# Designing a nanobody against a bacterial cupin, mutant by mutant

A glutamate sits on one strand of this site, an acidic side chain on a surface rich in alanine and threonine. It belongs to the target, a bacterial Cupin 2 domain-containing protein. All structures and binding outcomes here are computed, and none is measured.

Target sequence: MSNLFADLPPEGAAEEAFATLLTAPGARIERIVSRGQASPPGFWYDQDEDEWVAVLAGAATLRFEDTPAPLNLTAGDHVWIAAHRRHRVEATADPTIWLAVHLARG

Starting nanobody: QVQLVESGGGLVQAGGSLRLSCAASGSTSNIISMGWYRQAPGKQRELVAAIYSSGSIYYADSVKGRFTLSRDNAKNTVYLQMNSLKPEDTAVYYCNVLTYEIYWGQGTQVTVSS

Numbering runs sequentially along each chain, with no antibody scheme. In the starting model, binder S54 and S56 in CDR2 hydrogen-bond to that glutamate, target E90, while binder Y52 and Y58 lie against the region around target P70. Binder I32 in CDR1 covers target A59, A60, A91, T92 and A93. Binder L98 and Y100 in CDR3 rest beside target N72 and G58, respectively.

Every substitution is in the binder, and each mutant is compared with the parent, the best design up to that point.

## Mutant 1

Q: Would one expect I32→T + Y100→W to bind less well than the parent?

A: Yes, far weaker binding is expected. No reliable placement emerges for the mutant. Threonine puts a smaller, polar group where I32 covered the target's alanine patch, and tryptophan lacks the hydroxyl of Y100, which hydrogen-bonded to the backbone of target D94. Either could be responsible.

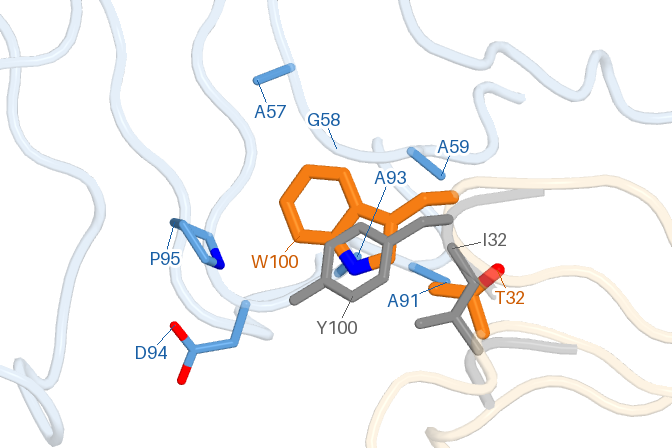
I32→T + Y100→W laid onto the parent's pose near target G58, A59, A91 and D94, with old side chains gray, new ones orange and target residues blue. Each close-up shows one of several predicted models, with close polar atoms joined by dashes; some don't hold up in repeat predictions, and the text doesn't count them.

## Mutant 2

Q: Would S54→I + S56→R be worth keeping?

A: No, predicted binding declines. I54 trades the serine's hydrogen bonds with target E90 for contact with target A38. R56 forms a salt bridge with E90, but also approaches target R88, whose like charge may offset the attraction.

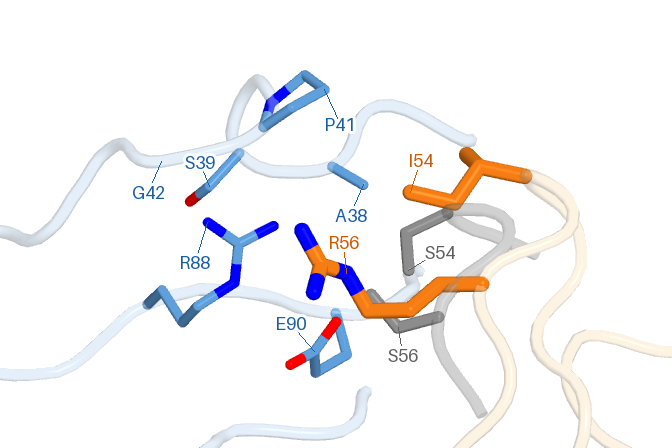
S54→I + S56→R with target A38, R88 and E90.

## Mutant 3

Q: What does S53→T + S56→R do to predicted affinity?

A: It reduces it. Position 53 only grazes the target before and after. R56 again replaces a hydrogen bond to target E90 with a salt bridge, now near both target R63 and R88, and binder S54 loses a bond to the E90 backbone. A glutamate flanked by arginines seems an awkward partner for this long, positive side chain.

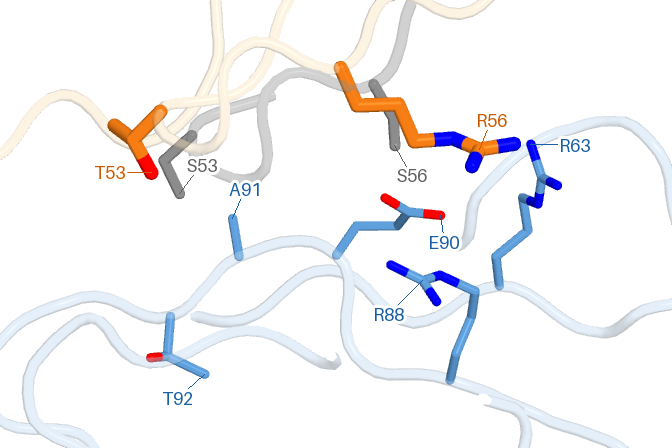
S53→T + S56→R with target R63, R88, E90 and A91.

## Mutant 4

Q: Does N30→G hurt binding?

A: No, modelled binding is essentially unchanged. Glycine gives up this CDR1 position's hydrogen bond to the backbone of target D94, and binder I32 slips off target A60. Those contacts appear dispensable in this parent, which stays in place.

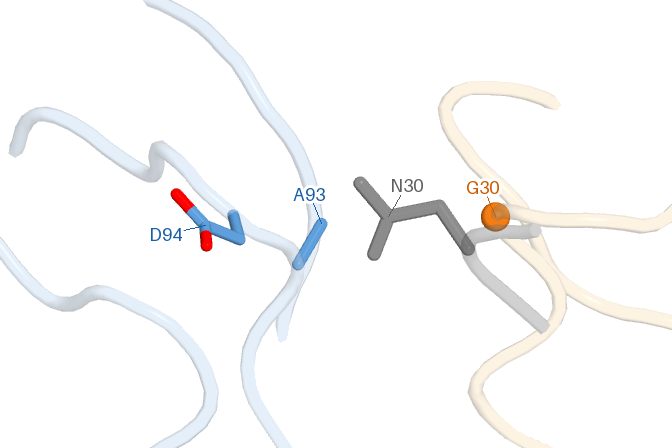
N30→G with target A93 and D94.

## Mutant 5

Q: Should we anticipate weaker binding from S54→A + L98→K?

A: Yes, much weaker binding is predicted, and the mutant has no dependable pose. Alanine removes a hydroxyl beside target E90. Lysine brings a charge to where leucine lay against target A59 and N72, a spot that may not accommodate one. The two effects cannot be separated.

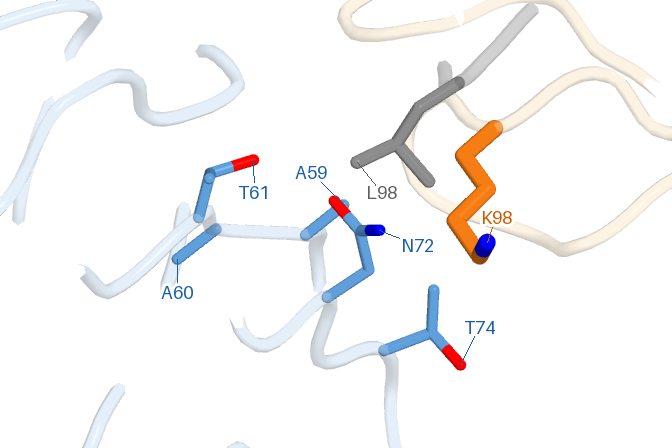
L98→K with target A59, T61 and N72.

## Mutant 6

Q: If Y52→M + S53→N were adopted, would binding benefit?

A: Not especially; computed binding barely changes, and neither is kept. M52 retains the tyrosine's contacts with target P70 and E90 and touches target A91 in place of T61, so a flexible nonpolar chain can apparently stand in for the ring. N53 stays marginal, and binder S54 loses a bond to the E90 backbone.

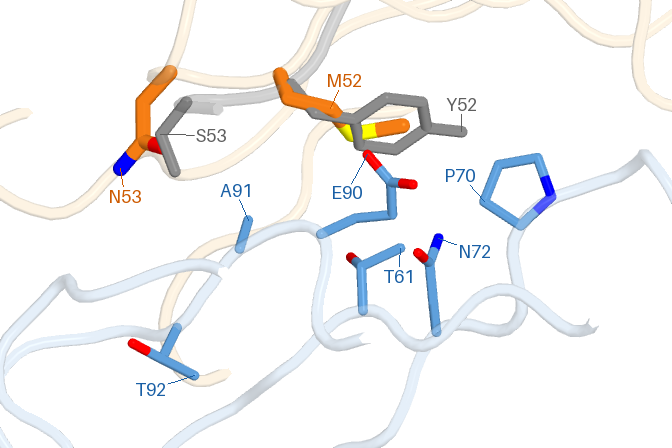
Y52→M + S53→N with target T61, P70, E90 and A91.

## Mutant 7

Q: How does N30→Y + S54→I affect affinity?

A: It lowers predicted affinity sharply. Y30 loses the bond to target D94 and finds no lasting replacement, while binder I32 leaves target A60. I54 again exchanges hydrogen bonds with target E90 for contact with target A38. Both mutants carrying I54 fare poorly, though neither tests it alone.

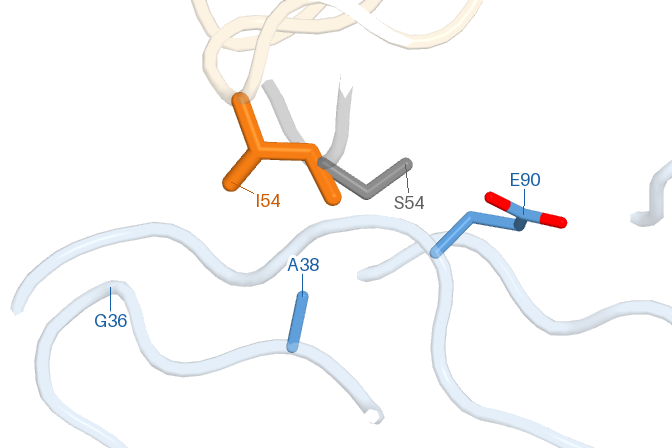
S54→I with target G36, A38 and E90.

## Mutant 8

Q: Is S54→R harmful to binding?

A: No, it is predicted to help, and this mutant becomes the parent. Arginine gives up the serine's hydrogen bonds with target E90 and bonds instead to the backbone of target G36, in a nearby loop. Its long reach and hydrogen-bond donors plausibly suit that backbone. Losing the bonds to E90 is therefore unlikely to explain the earlier declines by itself.

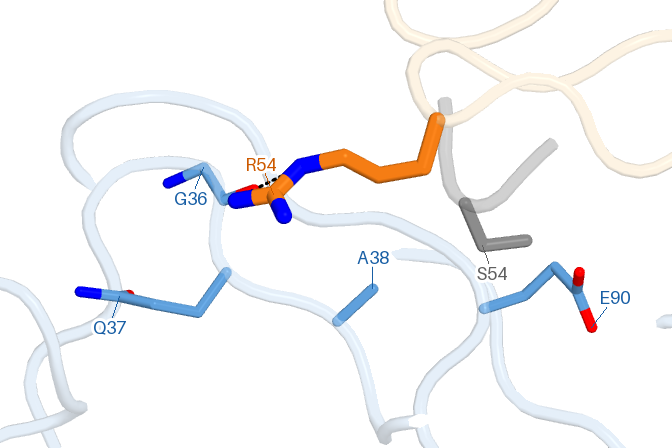
S54→R with target G36, Q37, A38 and E90.

## Mutant 9

Q: Would one expect N96→T + Y100→I to bind less well than the parent?

A: No, comparable binding is expected, so the parent stays. N96 only brushed target N72, and T96 makes no persistent contact. I100 still meets target G58 but loses target A93 and the bond to the D94 backbone. Neither tyrosine's ring nor its hydroxyl seems essential here.

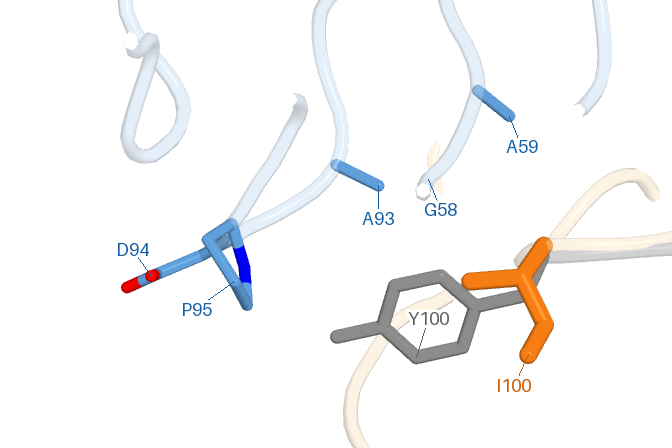
Y100→I with target G58, A93 and D94.

## Mutant 10

Q: Is S56→N worth adopting?

A: No, modelled binding declines. Asparagine hydrogen-bonds to target E90 as serine did, but binder Y52 loses contact with E90, and binder R54 swaps its bond to target G36 for contact with target A38. The larger side chain may preserve its own bond at its neighbours' expense.

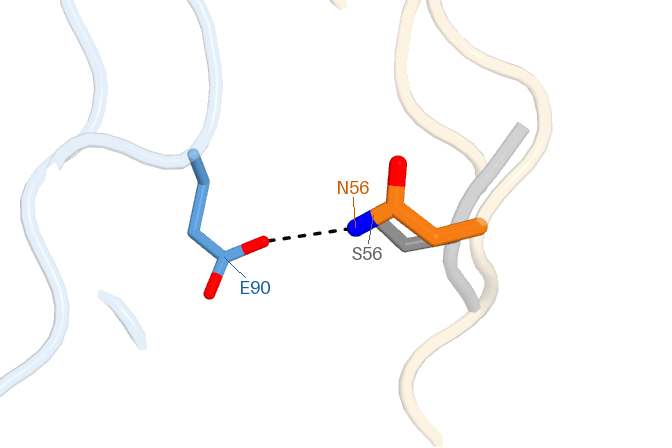
S56→N with target E90.

## Mutant 11

Q: What does N30→G + S56→N do to affinity?

A: It greatly reduces it in the prediction. N56 again keeps the bond to target E90 while binder Y52 loses its contact there. In this parent N30 only skims target D94, and glycine ends even that. The contacts do not explain why the pair fares so much worse than S56→N alone.

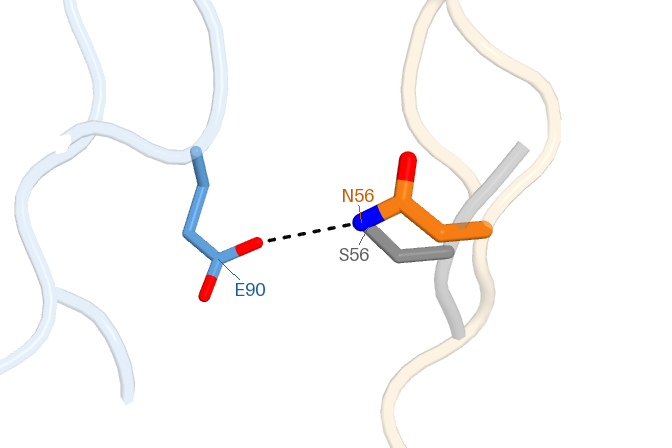
S56→N with target E90.

## Mutant 12

Q: Does L98→I + Y100→E damage binding?

A: No, predicted binding stays about level, and the parent is retained. I98 holds target N72 but releases A59. E100 loses the tyrosine's bond to target D94 and only grazes target G58, A59 and T74, while binder N30 gains contact with target A93. Tolerance of a charge suggests that position 100 is fairly exposed.

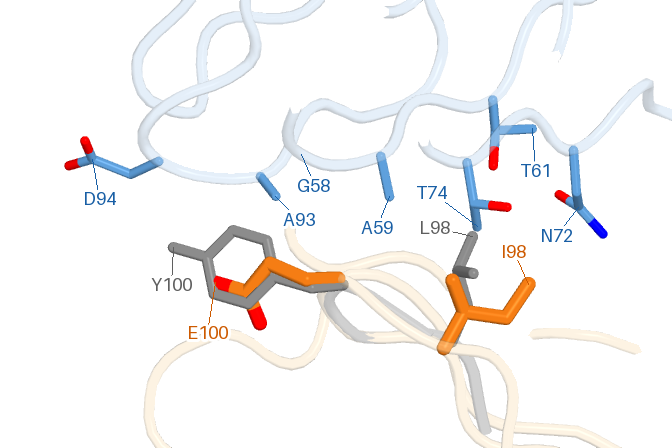
L98→I + Y100→E with target G58, A59, N72, T74 and D94.

## Mutant 13

Q: Would one anticipate weaker binding with S56→Y?

A: Yes, the prediction is weaker. Tyrosine lies against target R63, P70 and E90 and bonds to the backbone of target P68, but the serine's bond to E90 is gone. Binder Y52 also loses E90, while binder R54 gains target A38. With arginine and asparagine faring poorly too, position 56 seems to prefer a small side chain.

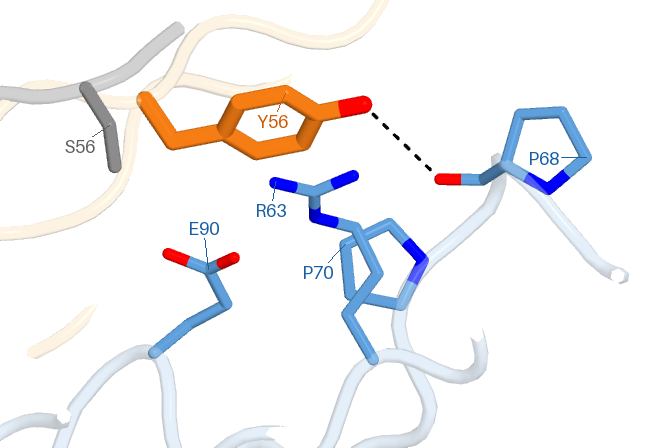
S56→Y with target R63, P68, P70 and E90.

## Mutant 14

Q: Would R54→Y be worth keeping?

A: No, computed binding falls steeply. Tyrosine keeps a hydrogen bond to the backbone of target G36, adds one to Q37, and rests along the loop from G36 to A38. These richer contacts do not explain the decline. Arginine's charge or flexibility may matter more than the G36 bond itself.

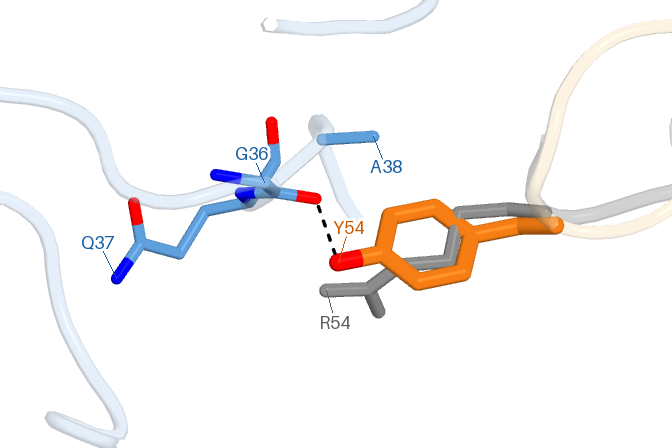
R54→Y with target G36, Q37 and A38.

## Mutant 15

Q: What happens to affinity with Y58→T + L98→V?

A: Predicted affinity rises, and both substitutions enter the parent. Binder Y58 lay across target P68, A69 and P70, whereas threonine touches target R63 and hydrogen-bonds to it. V98 keeps target N72 and lets go of A59.

Binder L47, in the framework, now reaches target A69, and binder I102 reaches N72, although binder I32 loses target T92 and binder Y52 loses target A91. The smaller side chains may let the nanobody settle differently, but neither can be credited alone.

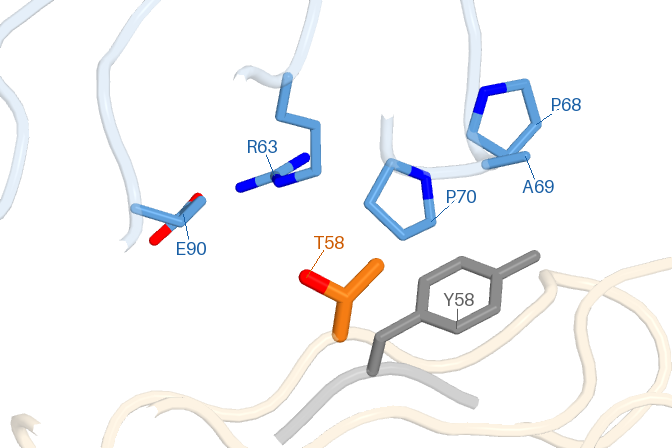
Y58→T with target R63, P68, A69 and P70.

## Mutant 16

Q: Does N30→Q + Y100→F hurt binding?

A: Yes, it is predicted to hurt badly, leaving no trustworthy pose. Glutamine lengthens a side chain that only brushed target D94, and phenylalanine lacks the hydroxyl with which Y100 could bond to that residue's backbone. Mutants 9 and 12 tolerate losing that bond, so the old contacts offer no clear explanation.

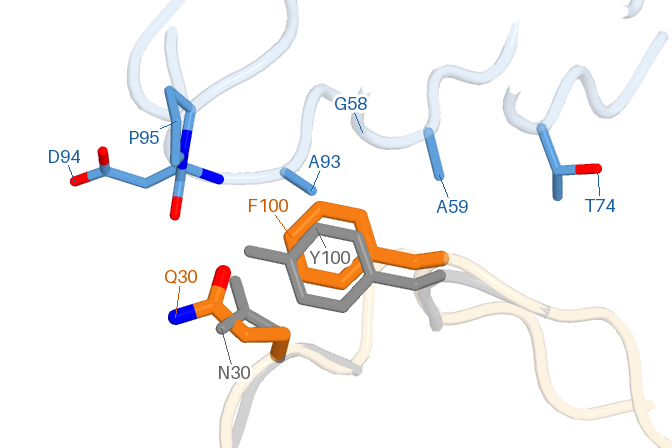
N30→Q + Y100→F laid onto the parent's pose near target G58, A93 and D94.

## Mutant 17

Q: Would one expect Y52→A + Y100→F to bind less well than the parent?

A: Yes, far weaker binding is expected. The nanobody takes a different pose, in which neither new residue keeps a stable hold on the target. Alanine may be too short to replace Y52 against target T61 and E90. However, F100, which gives up target G58, A93 and D94, also appears in mutant 16 and could share the blame.

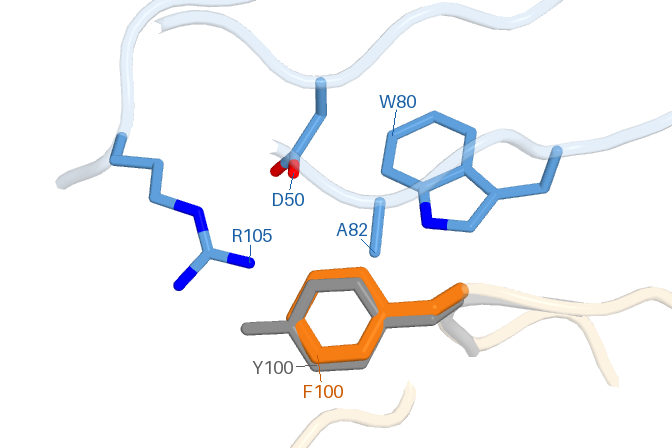
Y100→F with the parent laid onto the mutant's pose, near target D50, W80, A82 and R105.

## Mutant 18

Q: If N30→Q + S33→T were adopted, would they be worth keeping?

A: Yes, modelled binding improves, and both are carried forward. Where N30 only skimmed target D94, the longer Q30 rests against it and bonds to its backbone. S33 merely grazed target T61 and N72, but T33 hydrogen-bonds to T61, perhaps because its methyl group steadies the hydroxyl.

Binder I32 regains target T92, while binder Y100 loses its bond to D94. The pair shares the credit, and it shows that Q30 is not always detrimental.

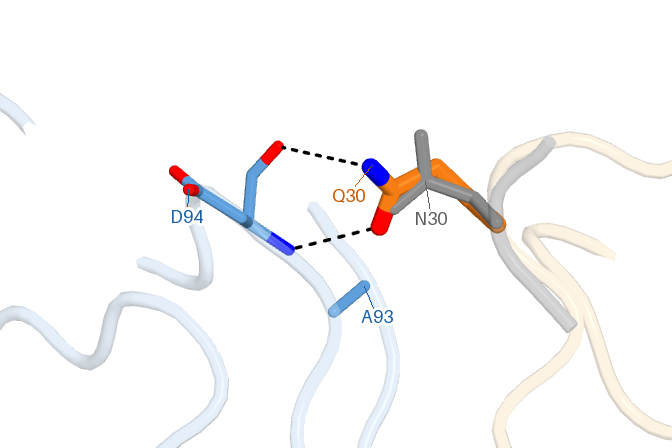
N30→Q with target A93 and D94.

## Mutant 19

Q: What does Y52→N + Y100→H do to affinity?

A: It cuts predicted affinity severely, and no convincing pose remains. Asparagine replaces the broad ring against target T61, P70 and E90 with a short polar group. Histidine replaces a tyrosine now resting only on target G58. Lost nonpolar surface at position 52 would fit the methionine and alanine results, but H100 cannot be ruled out.

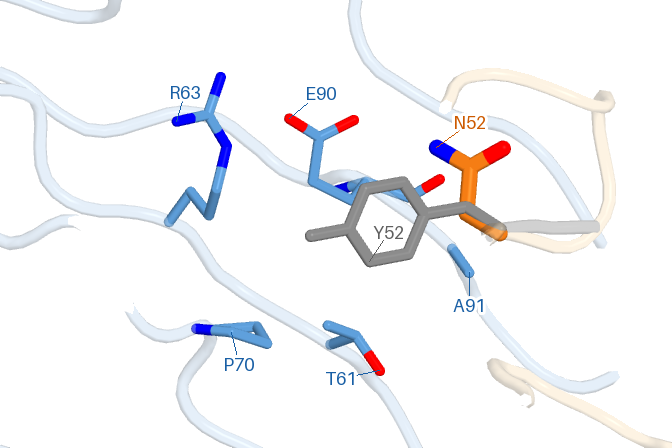
Y52→N laid onto the parent's pose near target T61, P70 and E90.

## What this target wants from a binder

The best design is mutant 18, which carries N30→Q + S33→T + S54→R + Y58→T + L98→V. It is predicted to bind far better than the start, with a confidently modelled interface.

Final nanobody: QVQLVESGGGLVQAGGSLRLSCAASGSTSQIITMGWYRQAPGKQRELVAAIYSRGSITYADSVKGRFTLSRDNAKNTVYLQMNSLKPEDTAVYYCNVVTYEIYWGQGTQVTVSS

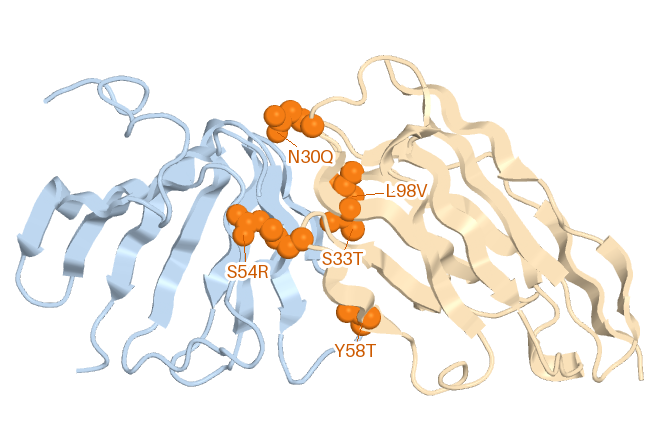
The whole final complex, with the target pale blue, the binder pale orange and side chains that differ from the start as orange spheres.

The predictions favor nonpolar cover for the target's small residues. Binder I32 spans the alanine patch around target A59 and A91, and a sizeable side chain at binder position 52, tyrosine or methionine, lies against target P70 and E90. Binder L47 meets target A69 and P70, while binder V98 and I102 gather at target N72.

Around these, the predictions favor polar groups of suitable reach. Arginine at binder position 54, bonding to the backbone of target G36, is the only gain isolated to one substitution, and small serine at 56 best suits target E90. Binder T58 bonds to target R63, binder T33 to target T61 and binder Q30 to the backbone of target D94, though each arrives as part of a pair.

The predictions argue most directly against enlarging position 56 or putting tyrosine at 54. Paired substitutions also suggest caution with threonine at 32, lysine at 98, isoleucine or alanine at 54, and short side chains at 52. Position 100 tolerates isoleucine and glutamate, yet every mutant with a different aromatic ring there fares badly, always alongside another change. On this surface, extra contacts alone do not ensure better predicted binding.